The target is a type II toxin-antitoxin system death-on-curing family toxin from Chloroflexota.

Target sequence: MMIRFLSEAIILAIHDDQIRLYGGKYGVRDASALDSALHMPQAQFSGQFLHSTIFHMAAAYGFHLSQNHPFLDGNKRTAGMAMFTFLQLNDLEPTATEIDYYQAMMAVASGSMSKEQLTDWLQTATHGIPPEIA

Starting binder sequence: SEAEEARKELDALLKELKAKADDPNATEEEVKKAINDFIDSQPPENRKKFEKAKNVFESSGGDPKRAVVEAGFVQTLLKVEELLAQ

Modelled complex:
């Protein structure tokens, strides 16, 4: 199965919904920072993905969206929902709650959780057989 | 689309849960019933989409504020599925 990555349109829709649901200011603060964060999960070197598992790719969305701070508000909530959506889109079943996802994003933002630790957490918080990455 | 229809049906549950979250007289049993009735009314193909809301209910003891948050997660996912279907 081919990996389905999140487009900018999908991330913007996620952001709009997170602001609608939880408040804050709509909008992109830094379009270059957004573009960078969205390309990291599918980034390749010498024909190989830099993020070698679906969980590592999901973690890259969460880590880089939260760290790059591309939106005026809702960066952590958008980052958390991006990871959730990516896993669901690729036929995996997240088992953690929204609050758990937000707490993971707070830990990333504070520097207490690395991208690798986030990857490991996602693997324990997800059911299903991940697709093979070619 | 099925995702659009499911989102509209979830909107009614979300309104009910929000009302119960603001009502000091609402009981955890009323929240549990509202969620279970909604899930039981869904076609089997939609069950995965609403498992998160049910899991929040089971883990929170019927806390309506947590249930609202998790239903919002599901609603956003359904909107994304609508966009992907276009």
């Amino acid at each position: 199965m081919m990996i389905r990555f999140l487009s900018e349109a999908i991330i913007l829709a996620i952001h709009d919904d997170q602001i609608r649901l939880y408040g804050g200011k709509y909008g992109v603060r830094d379009a270059s920072a957004l573009d960078s964060a969205l390309h990291m999960p599918q980034a390749q070197f010498s024909g190989q993905f830099l993020h070698s598992t679906i969980f590592h790719m999901a973690a890259a969305y969460g880590f880089h969206l939260s760290q790059n701070h591309p939106f005026l508000d809702g960066n952590k909530r958008t980052a958390g929902m991006a990871m959730f959506t990516f896993l669901q889109l690729n036929d995996l079943e997240p088992t953690a709650t929204e609050i758990d996802y937000y707490q993971a994003m707070m830990a990333v933002a504070s520097g207490s959780m690395s991208k690798e630790q986030l990857t490991d957490w996602l693997q324990t918080a997800t059911h299903g057989i991940p697709p093979e990455i070619a | 689309s099925e995702a659009e229809e499911a989102r509209k049906e979830l909107d009614a549950l979300l309104k009910e849960l929000k009302a119960k979250a603001d009502d000091p007289n609402a009981t955890e049993e009323e929240v549990k019933k509202a969620i279970n009735d909604f899930i039981d009314s869904q076609p089997p193909e939609n069950r995965k989409k609403f498992e998160k809301a049910k899991n929040v209910f089971e883990s929170s003891g019927g806390d309506p504020k947590r249930a609202v948050v998790e239903a919002g997660f599901v609603q956003t996912l359904l909107k994304v599925e609508e966009l992907l279907a276009q």

Every structure and every effect on binding described here is computed, not measured in an experiment.

## Design 1

True or false: E70N+T76F would boost the binder's affinity for the target. False; predicted affinity goes down. Both mutations lie in binder helix 4, but neither version is placed reliably on the target, so contacts cannot explain the drop.

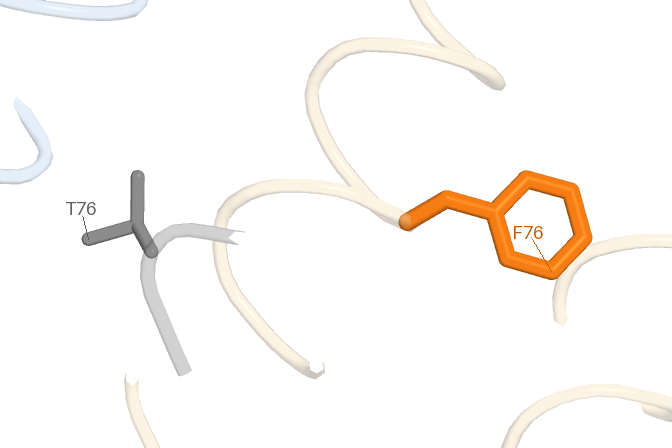
T76F, with the old binder overlaid on the new pose, the old side chain gray and the new orange; target residues, blue in close-ups, are too distant to appear. Each close-up shows one of several predicted models, with close polar atoms joined by dashes; the text follows the consensus of the predictions, so the two can differ.

## Design 2

Does L84D confer improved recognition of the target? No, predicted recognition worsens. A short acid replaces a hydrophobic side chain near the end of binder helix 4. The binding mode remains uncertain, as does the cause.

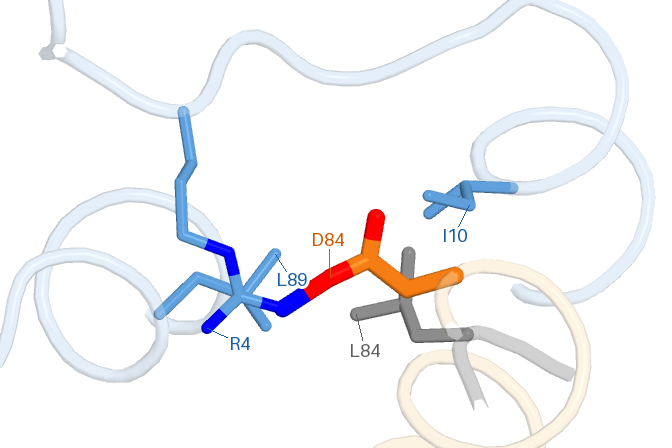
L84D beside target Arg4, Ile10 and Leu89.

## Design 3

Compared with the working design, still the starting sequence, does V56I+G72L improve binding? No, predicted binding is on a par. Extra hydrophobic bulk in binder helices 3 and 4 leaves the placement unresolved.

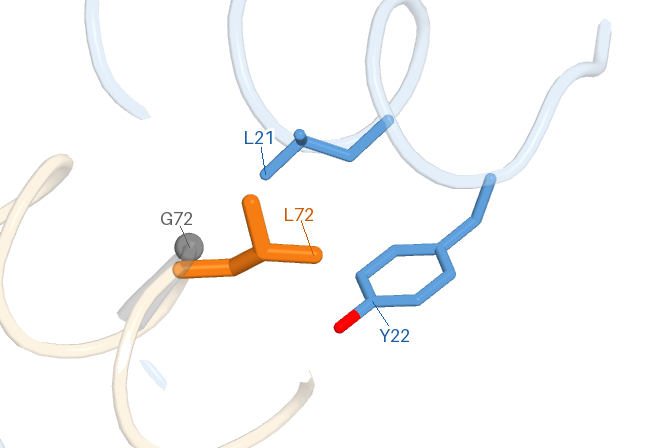
G72L beside target Leu21 and Tyr22.

## Design 4

Is G72S+F73Y+L77Q a stronger binder than the working design, or a weaker one? Neither; it is predicted to bind about equally. All three mutations add polar groups to binder helix 4, and still no dependable interface emerges.

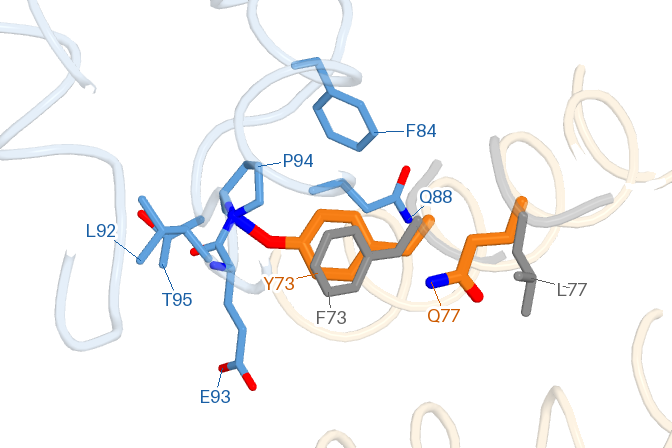
F73Y+L77Q near target Phe84, Gln88 and Leu92 through Thr95, with the old binder overlaid on the new pose.

## Design 5

Is F73R an upgrade over the working design? Yes, it is a predicted upgrade. The binder now takes a defined position, with its helix 4 Arg73 lying against target Met81, Phe84, Thr97 and Glu98 and hydrogen bonding to the backbone of target Ala96.

Arginine probably suits this site because its long stem can pack while its tip donates hydrogen bonds, which a phenylalanine ring cannot do. F73R is carried forward.

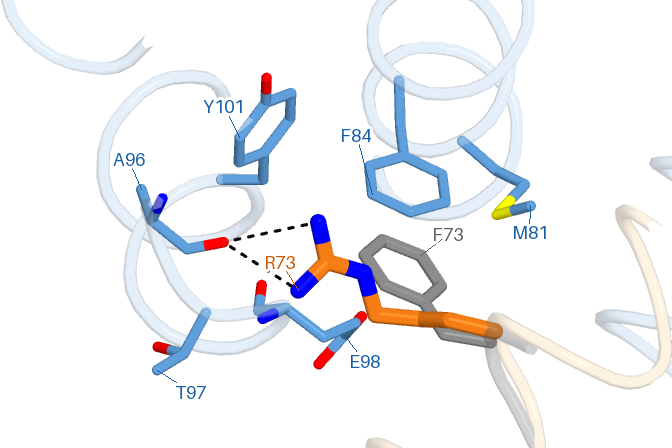
F73R among target Met81, Phe84, Ala96, Thr97, Glu98 and Tyr101.

## Design 6

True or false: the K79H variant binds less tightly than the working design. False; it is predicted to bind far more tightly. In binder helix 4, Lys79 forms a salt bridge with target Asp17, whereas His79 hydrogen bonds to that acid and rests against target Ala13. The compact ring may help by combining polar contact with packing.

Elsewhere, binder Leu77 gains contact with target Met81, and binder Val80 loses target Ile14. K79H is kept.

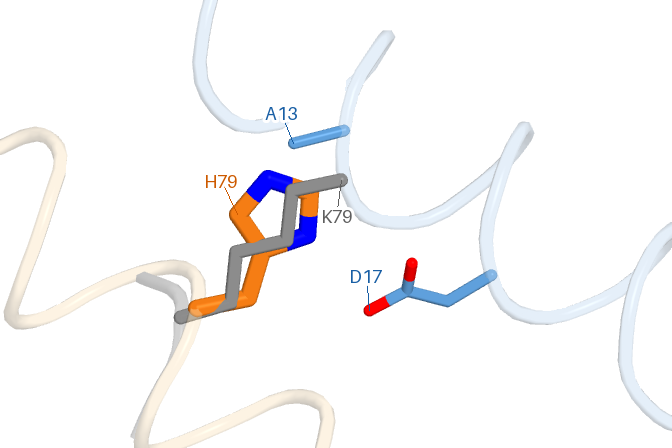
K79H beside target Ala13 and Asp17.

## Design 7

True or false: V69A+L84E would raise affinity. True, predicted affinity goes up. In binder helix 4, Ala69 retains valine's contact with target Glu98 but not Tyr22. Binder Glu84 trades leucine's packing against target Ile10 and Leu89 for a salt bridge with Arg4. Binder Lys18 also gains contacts with target Arg20 and Leu21, although binder Arg7 comes near the like charge of Arg20.

The salt bridge is a plausible contributor, but neither mutation is tested alone. The acid in L84D fares worse, perhaps because it is shorter or because that binder lacks a settled position. V69A+L84E joins the working design.

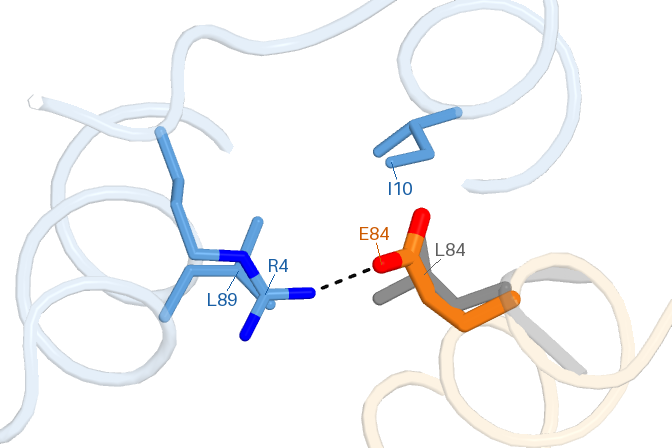
L84E beside target Arg4, Ile10 and Leu89.

## Design 8

Does L77Y improve recognition of the target? No, predicted recognition worsens sharply. Leu77, in binder helix 4, touches target Phe84 and Gln88, while tyrosine keeps only Gln88. Binder Lys18 also loses a hydrogen bond to the backbone of target Leu21. The large, rigid ring probably fits this space poorly.

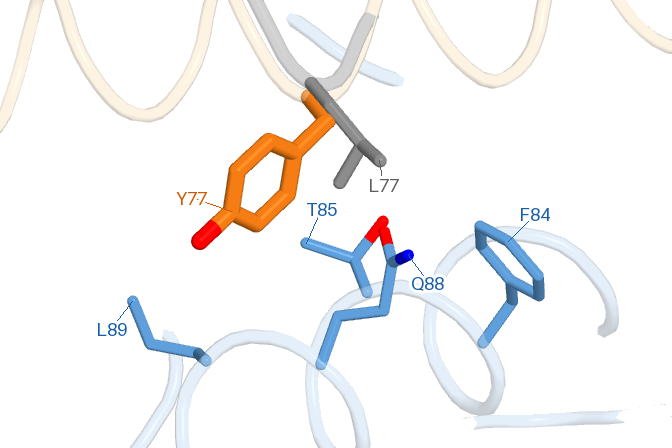
L77Y beside target Phe84, Thr85, Gln88 and Leu89.

## Design 9

Compared with the working design, does the R73L version bind better? No, predicted binding declines greatly. Leucine still meets target Met81, Phe84 and Glu98, but loses the packing against Thr97 and the hydrogen bonds to the Ala96 and Thr97 backbone. The binder shifts, and its Lys18 and Leu83 lose contacts too. Hydrophobic packing alone appears insufficient here.

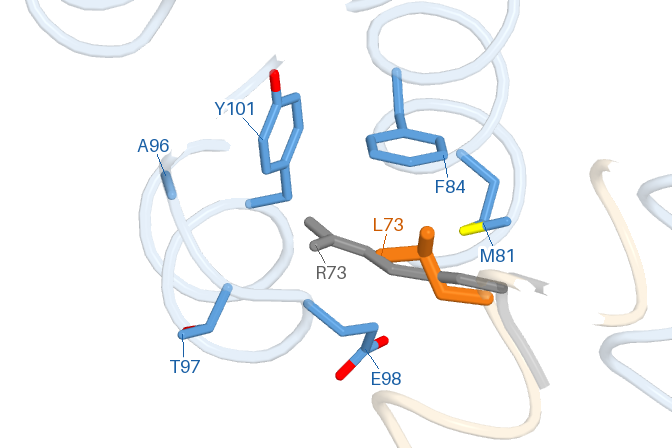
R73L among target Met81, Phe84, Ala96, Thr97, Glu98 and Tyr101.

## Design 10

Which describes G72S+L83A: a stronger binder than the working design, or a weaker one? A much weaker one, by prediction. In binder helix 4, Gly72 grazes target Leu21 and Leu83 sits against target Ile10; the variant has no reliable placement. Serine may crowd a close approach, or alanine may remove useful packing, but these effects cannot be separated.

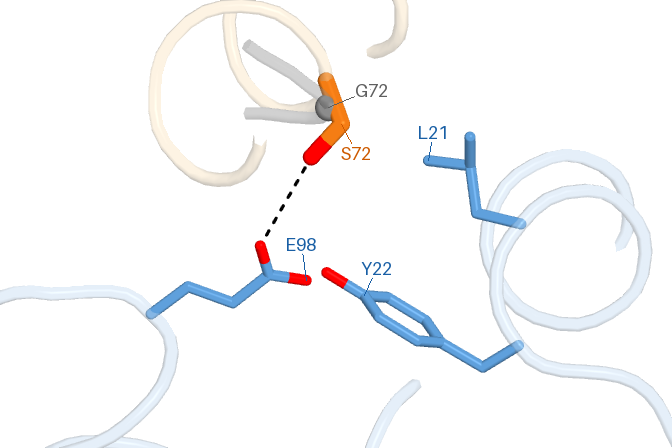
G72S beside target Leu21, Tyr22 and Glu98.

## Design 11

Is E70Q+R73Y an upgrade for binding? No, it is a large predicted downgrade. In binder helix 4, Glu70 touches target Thr97 and hydrogen bonds to the Glu98 backbone, while glutamine makes no lasting contact. Binder Tyr73 packs against target Met81, Phe84 and Glu98 but lacks arginine's backbone hydrogen bonds. Either mutation could be loosening the hold around the target's Ala96–Thr97 loop.

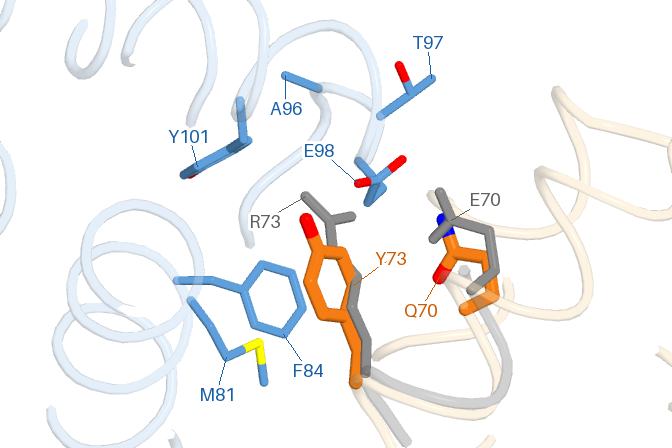
E70Q+R73Y near target Met81, Phe84, Ala96, Thr97, Glu98 and Tyr101.

## Design 12

True or false: K15Y+K32E+V56A binds less tightly than the working design. False; it is predicted to bind more tightly. These positions, in binder helices 1, 2 and 3 respectively, make no persistent target contact before or after, so the effect is presumably indirect.

Binder Thr76 gains packing against target Asp17, and binder Asp11 meets target Arg20 while nearing the like-charged Asp17. Binder Arg7 moves away from target Arg20, and binder Lys18 loses its hydrogen bonds to the target backbone. These mixed changes single out no cause. All three mutations are carried forward.

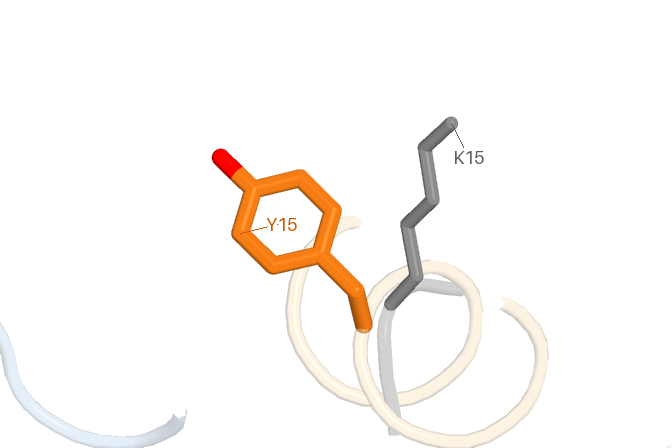
K15Y, with no target residue near enough to draw.

## Design 13

True or false: R66P+V68A+R73M would boost affinity. False; predicted affinity falls steeply. In binder helix 4, Pro66 loses arginine's contact with target Thr97, and Ala68 loses valine's contact with target Leu21. Binder Met73 keeps packing against target Met81, Phe84 and Glu98 but gives up the loop hydrogen bonds. Any of these losses could matter, and proline may also disturb the helix.

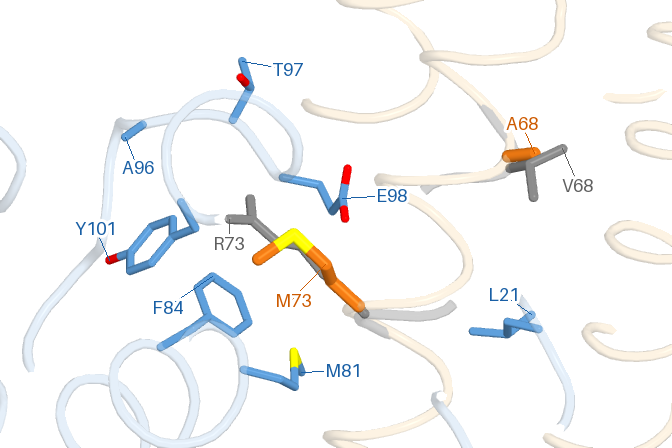
V68A+R73M with nearby target residues, including Leu21, Met81, Phe84 and Ala96 through Glu98.

## Design 14

Does G72M+L83W confer better recognition? No, predicted recognition is far worse. Binder Gly72 only brushes target Leu21, and binder Leu83 lightly touches target Ala9, Ile10 and Ala13. With both enlarged, the binder has no dependable placement, which suggests crowding at one or both sites.

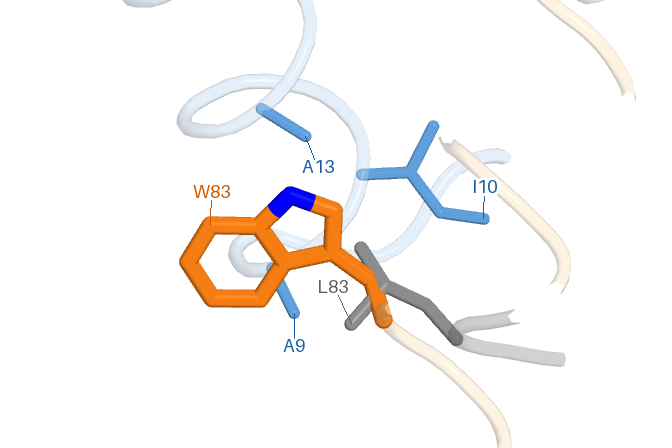
L83W beside target Ala9, Ile10 and Ala13.

## Design 15

Does the R66N version bind better than the working design? No, predicted binding declines. Binder Arg66 lies against target Thr97, whereas asparagine only skims target Ile99. The shorter side chain probably lacks the reach to pack against the loop.

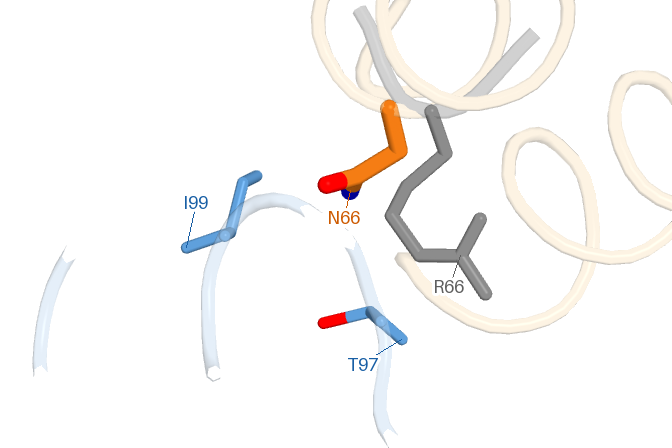
R66N beside target Thr97 and Ile99.

## Design 16

Is T76Y+H79N+E84L a stronger or a weaker binder than the working design? It is predicted to be far weaker. Before the change, binder Thr76 and His79 both hydrogen bond to target Asp17, with the threonine also against target Ile14 and Met81 and the histidine against Ala13. Binder Glu84 pairs with target Arg4 and touches Ile10.

The variant cannot be placed reliably. Disturbing several polar contacts together is a likely reason, though no single mutation can be blamed.

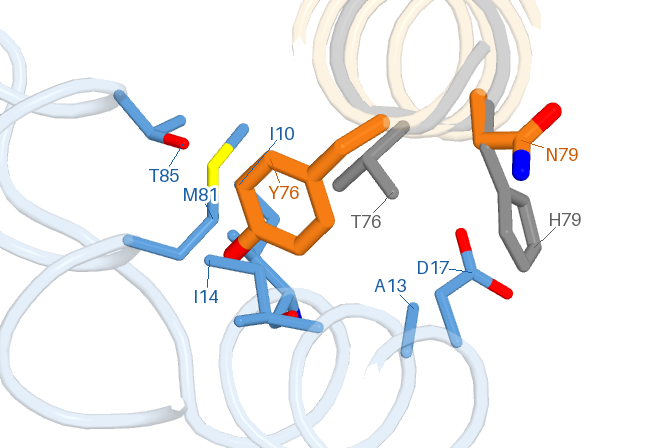
T76Y+H79N overlaid on the earlier design's pose, near target Ile10, Ala13, Ile14, Asp17, Met81 and Thr85.

## What the target wants

The best overall is design 12, which carries K15Y+K32E+V56A+V69A+F73R+K79H+L84E. It has a confidently modelled interface and is predicted to bind far better than the start.

Final sequence: SEAEEARKELDALLYELKAKADDPNATEEEVEKAINDFIDSQPPENRKKFEKAKNAFESSGGDPKRAVAEAGRVQTLLHVEELEAQ

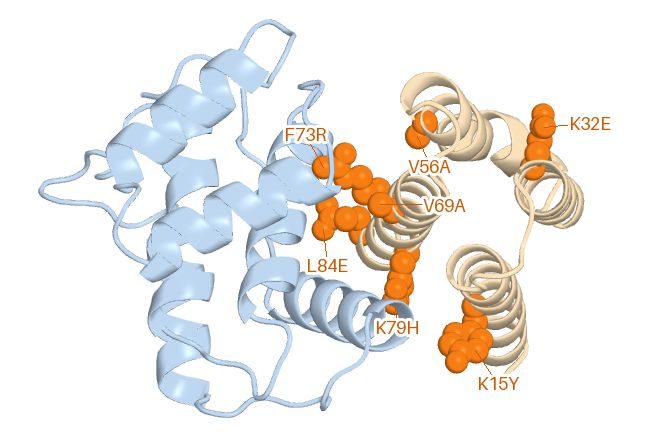
The final complex, with the target pale blue, the binder pale orange and side chains that differ from the start as orange spheres.

The predictions favor an interface carried by binder helix 4, with side chains that both pack and hydrogen bond. The clearest cases are binder Arg73, which lies against target Met81 and Phe84 and reaches the Ala96–Thr97 backbone, and binder His79, which shares target Asp17 with binder Thr76. Single mutations also favor leucine over tyrosine at binder position 77 and arginine over asparagine at 66. Binder Glu84, opposite target Arg4, and the small Ala69 are supported only as a pair.

Binder Val80 adds hydrophobic contact with target Ile10, Thr85 and Leu89. Binder Leu14, Lys18 and Val68 gather around target Leu21, and binder Asp11 forms a salt bridge with target Arg20, although none of these positions is tested alone.

The predictions disfavor hydrophobic or aromatic replacements for binder Arg73, a bulky ring at 77, and changing 76, 79 and 84 together. Once the binder has a defined position, they also favor leaving its Gly72 and Leu83 pair intact.